# A minibinder interface on ribose 5-phosphate isomerase B

## The site and its chemical problem

The target site sets greasy and charged surfaces side by side. Strand residues I35 and F37, with I7 and L63 from nearby loops, offer hydrophobic surface that a binder can cover with aliphatic side chains. Around them lie the positive charges of K33, K53 and K61, the acids E62 and E64, and the polar N5. A binder therefore has to bury oil in one place and satisfy charge a short distance away.

The target is ribose 5-phosphate isomerase B from Bacteroidales, possibly one domain of it, an enzyme that interconverts ribose 5-phosphate and ribulose 5-phosphate.

Target sequence: MNYANTIIGLASDHTGYEYKEFIKKHLEKRGLKYIDFGTDSTERSDYPDYAHKLGKAIESKELEMGIALCGTGNGMAFTLNKYPSIRAGLAWNEEIAMLVSAHNKANVLVMPARFVTQEEVAKMVDAYLDTPFEGGRHQERLDKIGIL

The binder is a 94-residue helical minibinder.

Starting sequence: QNLSDEEILKLMKNDDLLRQIARVLFEQAKAAKKRIEEGDHSEAARLDMMKLLRRIIAVLKRAARKSKDNPEARKQLKAQIKRYKKEYEKYAAQ

In silico complex, binder last:
């Protein structure tokens, strides 16, 4: 995958803040551009406030993809998946992170900050970014997801 | 009338996140245009440039909507939207 002309949107609540800061450094080492939608501290916060900022930027076509974290990842995934153009994939290990890209064409990777280490996050991010979507029968399944 | 990237960014002073997005897109578009001018005439380079221009247009449209209380800034942003749409059409016609 070529990301030279892509901006990766980042979002977390307080539980994911330190992981999001780690992800910034990891992306910088790879020469990848990002925009941080918050939170900006470890102070207690509500995940929808940041999920909506990221979700709106992707839905409006200003960005193509994102990485988001909260405690279990479910709140981020629930909120982001309210947006018709978003497939937010929750992953808690490298294999799932690869598969949400390969099989599900996720445009947001969601990770559960309370249940992963920074080393695992680096592997998940790389697997997600470096694995192309396989298409074929997987695309046919994606076409059935929408309501109506 | 063509504003510089920095002049356009000053028109977005009320939305730091939108300004950050715009800055990266302007940098990417400048680099992509330079590659084309230096000889990359591939279909991929053309489509990539069109994608970047479309994103810039999306950002400028949101900036204009957020500038309702500043008619002069809104007027200038709308002029830049027309400018970038014209540039997009040049690549689309190739």
């Amino acid at each position: 995958m070529n990301y030279a002309n892509t901006i990766i949107g980042l979002a977390s609540d307080h539980t994911g803040y330190e992981y999001k800061e780690f992800i910034k450094k990891h992306l910088e080492k790879r020469g990848l551009k990002y925009i941080d939608f918050g939170t900006d501290s470890t102070e207690r916060s509500d995940y929808p406030d940041y999920a909506h900022k990221l979700g709106k930027a992707i839905e409006s076509k200003e960005l193509e993809m994102g990485i988001a974290l909260c405690g279990t990842g479910n709140g981020m995934a629930f909120t982001l998946n309210k947006y018709p153009s978003i497939r937010a994939g929750l992953a808690w290990n490298e294999e799932i992170a690869m598969l949400v890209s390969a099989h599900n064409k996720a445009n947001v990777l969601v990770m559960p900050a309370r249940f992963v280490t920074q080393e695992e996050v680096a592997k998940m991010v790389d697997a997600y970014l470096d694995t192309p979507f396989e298409g074929g029968r997987h695309q046919e399944r994606l076409d059935k997801i929408g309501i109506l | 009338q063509n504003l510089s990237d920095e002049e356009i960014l000053k028109l977005m002073k009320n939305d730091d996140l939108l300004r950050q997005i715009a800055r990266v897109l302007f940098e990417q578009a400048k680099a992509a245009k330079k590659r084309i001018e230096e000889g990359d005439h591939s279909e991929a380079a053309r489509l990539d440039m069109m994608k970047l221009l479309r994103r810039i247009i999306a950002v400028l449209k949101r900036a204009a909507r957020k500038s309702k209380d500043n008619p002069e800034a809104r007027k200038q942003l709308k002029a830049q939207i027309k400018r970038y749409k014209k540039e997009y059409e040049k690549y689309a016609a190739q």

Structures and outcomes alike are computed, not measured: every statement about binding rests on a model's score for the predicted interface.

In the starting model, binder helix 2 covers the hydrophobic part of the site: L17 lies against target F37, I21 against I35 and L63, V24 against I7 and K33, and L25 against I7. Binder helix 3 faces the polar part. There K51 and R55 form salt bridges with target E64, R62 forms one with E62, V59 touches E62, and D48 hydrogen-bonds to N5. This design is the first reference. Each mutant is compared with the current reference and replaces it only if it is predicted to bind better.

## Helix 2, from its outer face to F37

The first mutant carries E27→S on binder helix 2, and its predicted affinity is essentially unchanged. Neither the glutamate nor the serine makes a steady contact with the target. Removing a negative charge here probably matters little because the side chain is not part of the interface. The reference stays as it was.

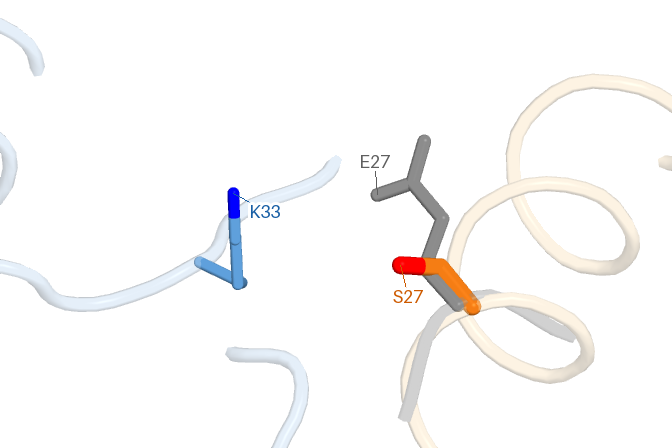
Close-up of E27→S on the binder, with the old side chain in gray, the new one in orange and target residue K33 in blue. These views use one predicted model apiece and draw its polar contacts as dashes; only those that persist from model to model count as bonds in the text.

The edit L17→V, also on helix 2, gives a poorer predicted binder. In the reference, binder L17 rests against the aromatic ring of target F37. The mutant's modelled pose is too uncertain for its new contacts to be read. Valine is just as hydrophobic in character but smaller, so it may cover F37 less fully. The reference keeps L17.

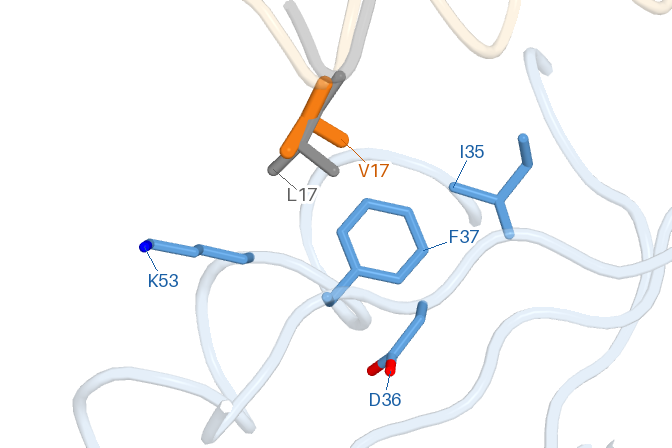
Close-up of L17→V on the binder, with target residues I35, D36, F37 and K53.

## Helix 3 against the acidic loop

With R55→K on binder helix 3, predicted affinity falls sharply. The arginine has two roles in the reference: a hydrogen bond to the backbone of target N5 and a salt bridge with target E64. The model gives no dependable placement for the lysine mutant. Since lysine keeps the positive charge, charge alone is apparently not enough at this position. R55 is retained.

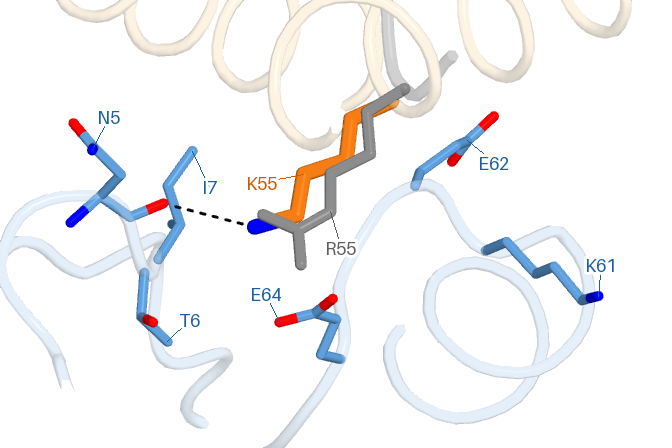
Close-up of R55→K on the binder, with target residues N5, T6, I7, K61, E62 and E64.

K51→L, one turn earlier on the same helix, is predicted to bind much worse. Binder K51 forms a salt bridge with target E64, and leucine cannot. The mutant's pose is unreliable, but the likely cost is an acid left without its charged partner. The reference is unchanged.

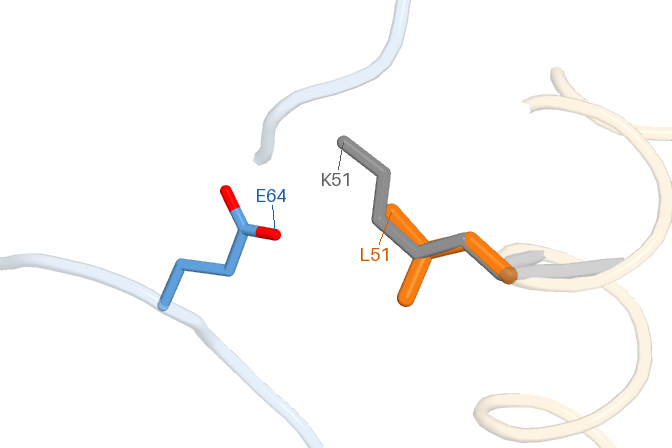
Close-up of K51→L on the binder, laid onto the earlier design's pose, with target residue E64.

## The I35 surface and the N5 loop

The mutant I21→H, on binder helix 2, shows a large drop in predicted affinity. Isoleucine sits against target I35 and L63, both hydrophobic. Histidine is more polar and probably suits that surface poorly, though the mutant is not placed with enough confidence to show what it touches. I21 stays in the reference.

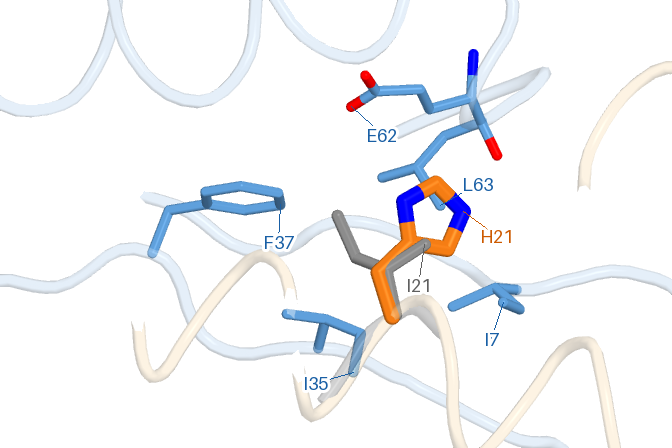
Close-up of I21→H on the binder, laid onto the earlier design's pose, with target residues I7, I35, F37, E62 and L63.

Q28→T, further along helix 2, improves the modelled interface. The glutamine touches target N5; the threonine touches both N5 and K33. Elsewhere, binder L17 gains contact with target K53, V24 with I35, and R35 a hydrogen bond to N5, while K51 loses its salt bridge with E64. Threonine is smaller than glutamine, which may let the helix settle more closely, but the contacts do not prove it. This mutant becomes the reference.

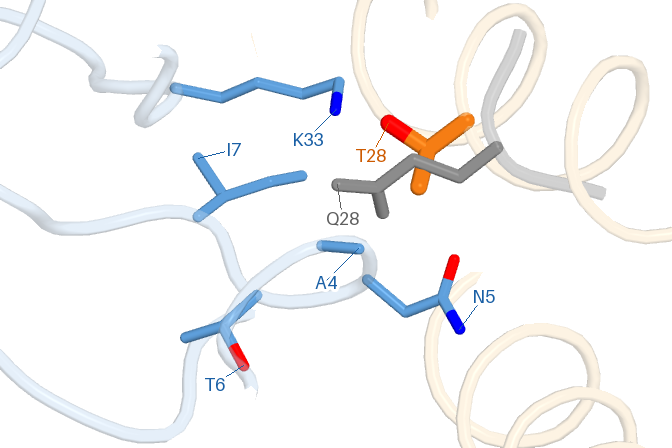
Close-up of Q28→T on the binder, with target residues A4, N5, T6, I7 and K33.

## F37 and E64 revisited

L17→F, tried in the new reference, is predicted to bind worse. Leucine and phenylalanine touch the same two target residues, F37 and K53, so the list of contacts does not explain the loss. Phenylalanine is bulkier, and may fit less well in the same space. L17 remains.

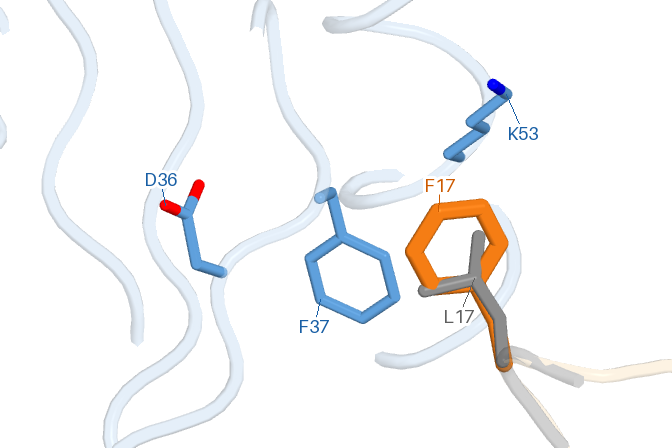
Close-up of L17→F on the binder, with target residues D36, F37 and K53.

The edit K51→I makes the modelled interface deteriorate badly. In this reference binder K51 has only a marginal contact with target E64, and the isoleucine has no steady contact at all. As with leucine at the same position, an uncharged side chain cannot answer the glutamate's charge, which is the likeliest reason for the fall. K51 is kept.

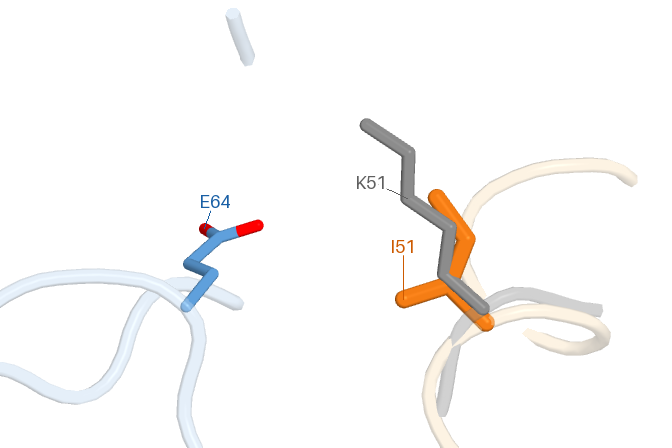
Close-up of K51→I on the binder, with target residue E64.

R55→Q yields a better predicted binder. The arginine touches target E62 and E64 and forms a salt bridge with E64. The glutamine instead hydrogen-bonds to the backbone of E62 and rests against that residue. At the same time binder K51 regains its salt bridge with E64, and A58 comes into contact with E62. One reading is that a neutral, polar side chain suits position 55 when K51 can serve E64. The mutant is carried forward as the reference, now with T28 and Q55.

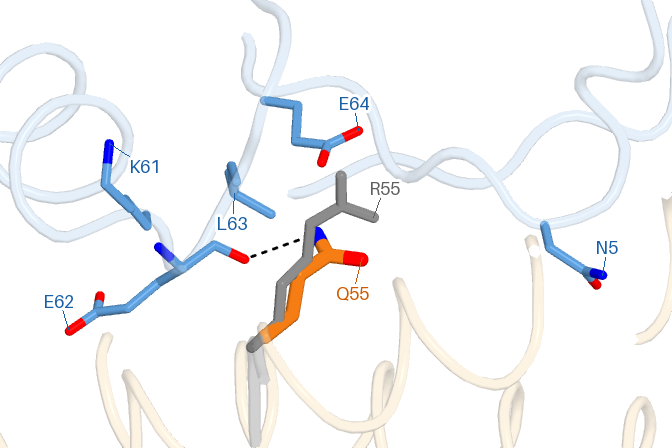
Close-up of R55→Q on the binder, with target residues N5, K61, E62, L63 and E64.

## The I7 and K33 region, and helix 4

The double mutant L25→R/T28→K, on binder helix 2, has far lower predicted affinity. In the reference, L25 covers target I7, and T28 touches N5 and K33. The mutant's pose is not trustworthy, so its contacts stay unknown. Two added positive charges, one facing a hydrophobic residue and one near a target lysine, are plausibly unwelcome, but the two edits cannot be judged separately. Neither is adopted.

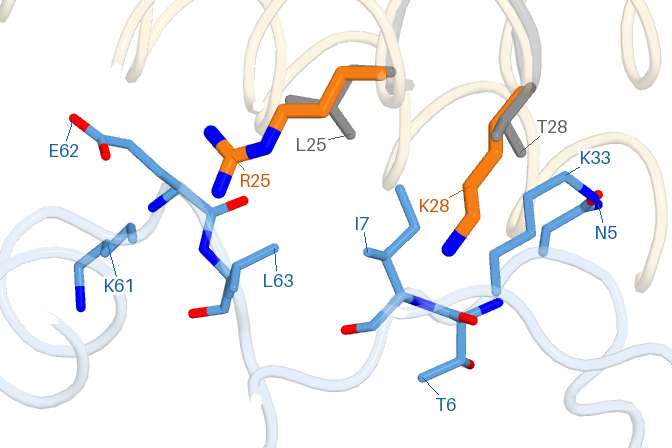
Close-up of L25→R/T28→K on the binder, laid onto the earlier design's pose, with target residues N5, T6, I7, K33, K61, E62 and L63.

A73→R, on binder helix 4, leaves predicted affinity about level. Neither side chain steadily touches the target, which fits the lack of effect. The model does lose the contact between binder R62 and target E62, without a matching change in outcome. The reference stands.

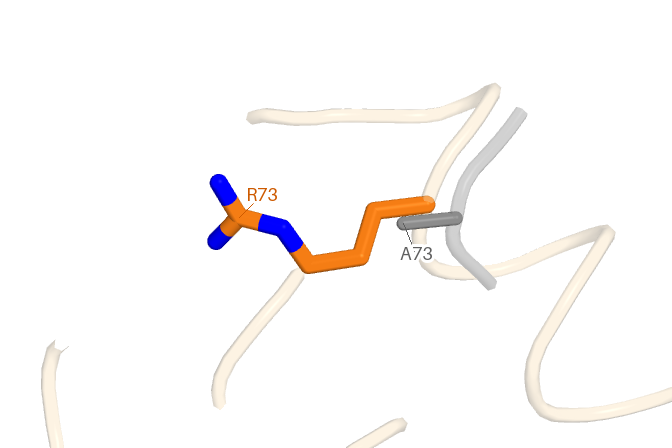
Close-up of A73→R on the binder, where no target residue is close enough to be drawn.

## Across both binding helices

L17→K/L52→H, with one edit on each binding helix, is a much poorer predicted binder. The lysine keeps contact with target F37 and gains a hydrogen bond to the backbone of D36, but loses K53. The histidine still touches N5, as the leucine did, and T28 loses its contact with K33. Placing a positive charge where leucine had met both F37 and K53 may be costly, although the share of each edit is unknown. The reference does not change.

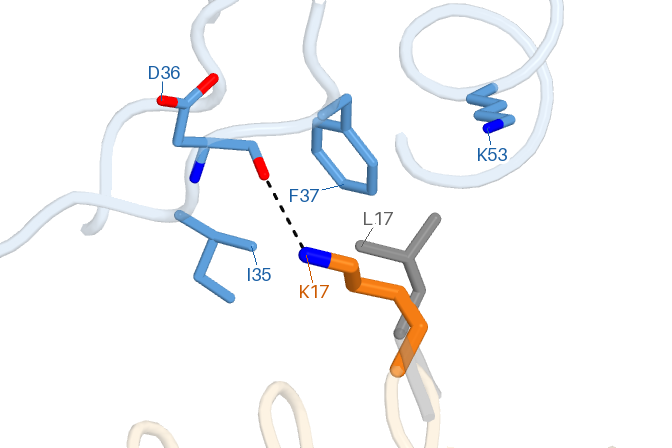
Close-up of L17→K on the binder, with target residues I35, D36, F37 and K53.

For A58→T/R62→L, both on binder helix 3, predicted affinity decreases greatly. In the reference, A58 lies against target K61 and E62, and R62 forms a salt bridge with E62. No reliable pose emerges for the mutant. Leucine cannot replace the arginine's charge, which probably contributes, but the pair does not show how much threonine adds. Both original residues stay.

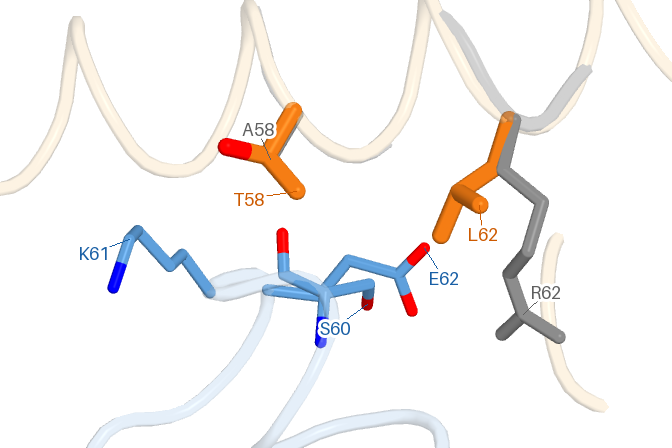
Close-up of A58→T/R62→L on the binder, laid onto the earlier design's pose, with target residues S60, K61 and E62.

The mutant D48→N, also on helix 3, is predicted to bind about as well as the reference. The aspartate's hydrogen bond to target N5 gives way to simple contact with the same residue. Binder T28 and L52 also lose their contacts with N5, and R35 its hydrogen bond there. Asparagine is similar in size and still polar, which may be why the exchange is tolerated. The reference keeps D48.

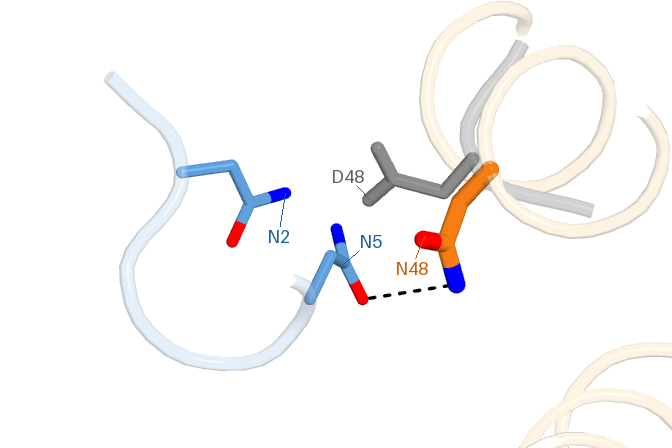
Close-up of D48→N on the binder, with target residues N2 and N5.

D48→N/V59→H pairs that edit with another on helix 3, and predicted affinity increases. N48 again touches target N5. Where V59 only touched target E62, H59 touches it and also hydrogen-bonds to it. Contacts from binder V24 to K33, L25 to I7 and T28 to N5 disappear. Because D48→N alone changes little, the gain probably depends on V59→H, whose polar ring suits an acid better than valine does; an effect of the pair together remains possible. This mutant becomes the reference.

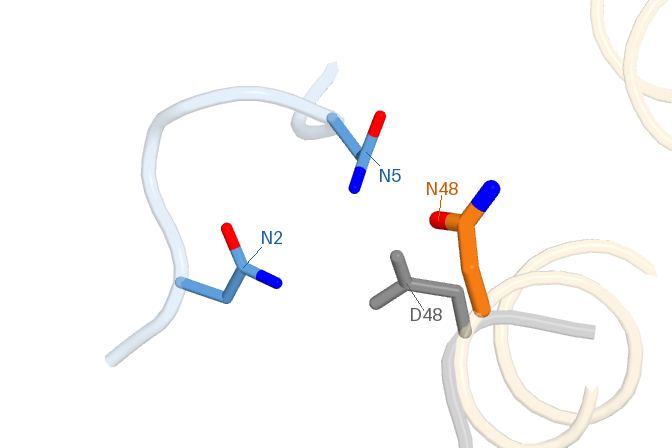
Close-up of D48→N on the binder, with target residues N2 and N5.

## The resulting interface

The best design overall is this last one, which differs from the start by Q28→T, R55→Q, D48→N and V59→H. It is predicted to bind far better than the starting design, and its modelled interface is confident.

Final sequence: QNLSDEEILKLMKNDDLLRQIARVLFETAKAAKKRIEEGDHSEAARLNMMKLLRQIIAHLKRAARKSKDNPEARKQLKAQIKRYKKEYEKYAAQ

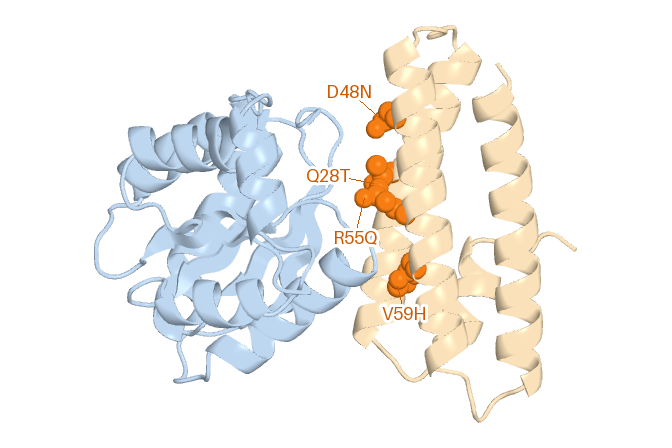
The whole final complex, with the target in pale blue, the binder in pale orange, and the side chains that differ from the start as orange spheres.

## What this target wants from a binder

The predictions favor a binder that keeps the two halves of the site distinct. On helix 2, positions 17, 21 and 24 cover target F37, I35 and I7 with aliphatic side chains. Position 17 favors leucine: valine and phenylalanine both score worse, and lysine fails in a pair. Histidine at 21 is strongly disfavored. Position 28 favors small threonine over glutamine, while lysine there, tested only alongside L25→R, belongs to a poor combination.

On helix 3, position 51 needs a positive charge for target E64, since leucine and isoleucine both fail badly. Position 62 probably needs its arginine for E62, though its loss was tested only together with A58→T. More positive charge is not always better: at 55, neutral glutamine is favored over arginine, and lysine is much worse. Histidine at 59 appears to suit E62, and position 48 accepts either aspartate or asparagine beside N5. Positions 27 and 73, which do not touch the target, offer little to gain from the edits tried.

The main things to avoid are polar or charged side chains against the I35 and F37 surface, and greasy ones where target glutamates need a partner.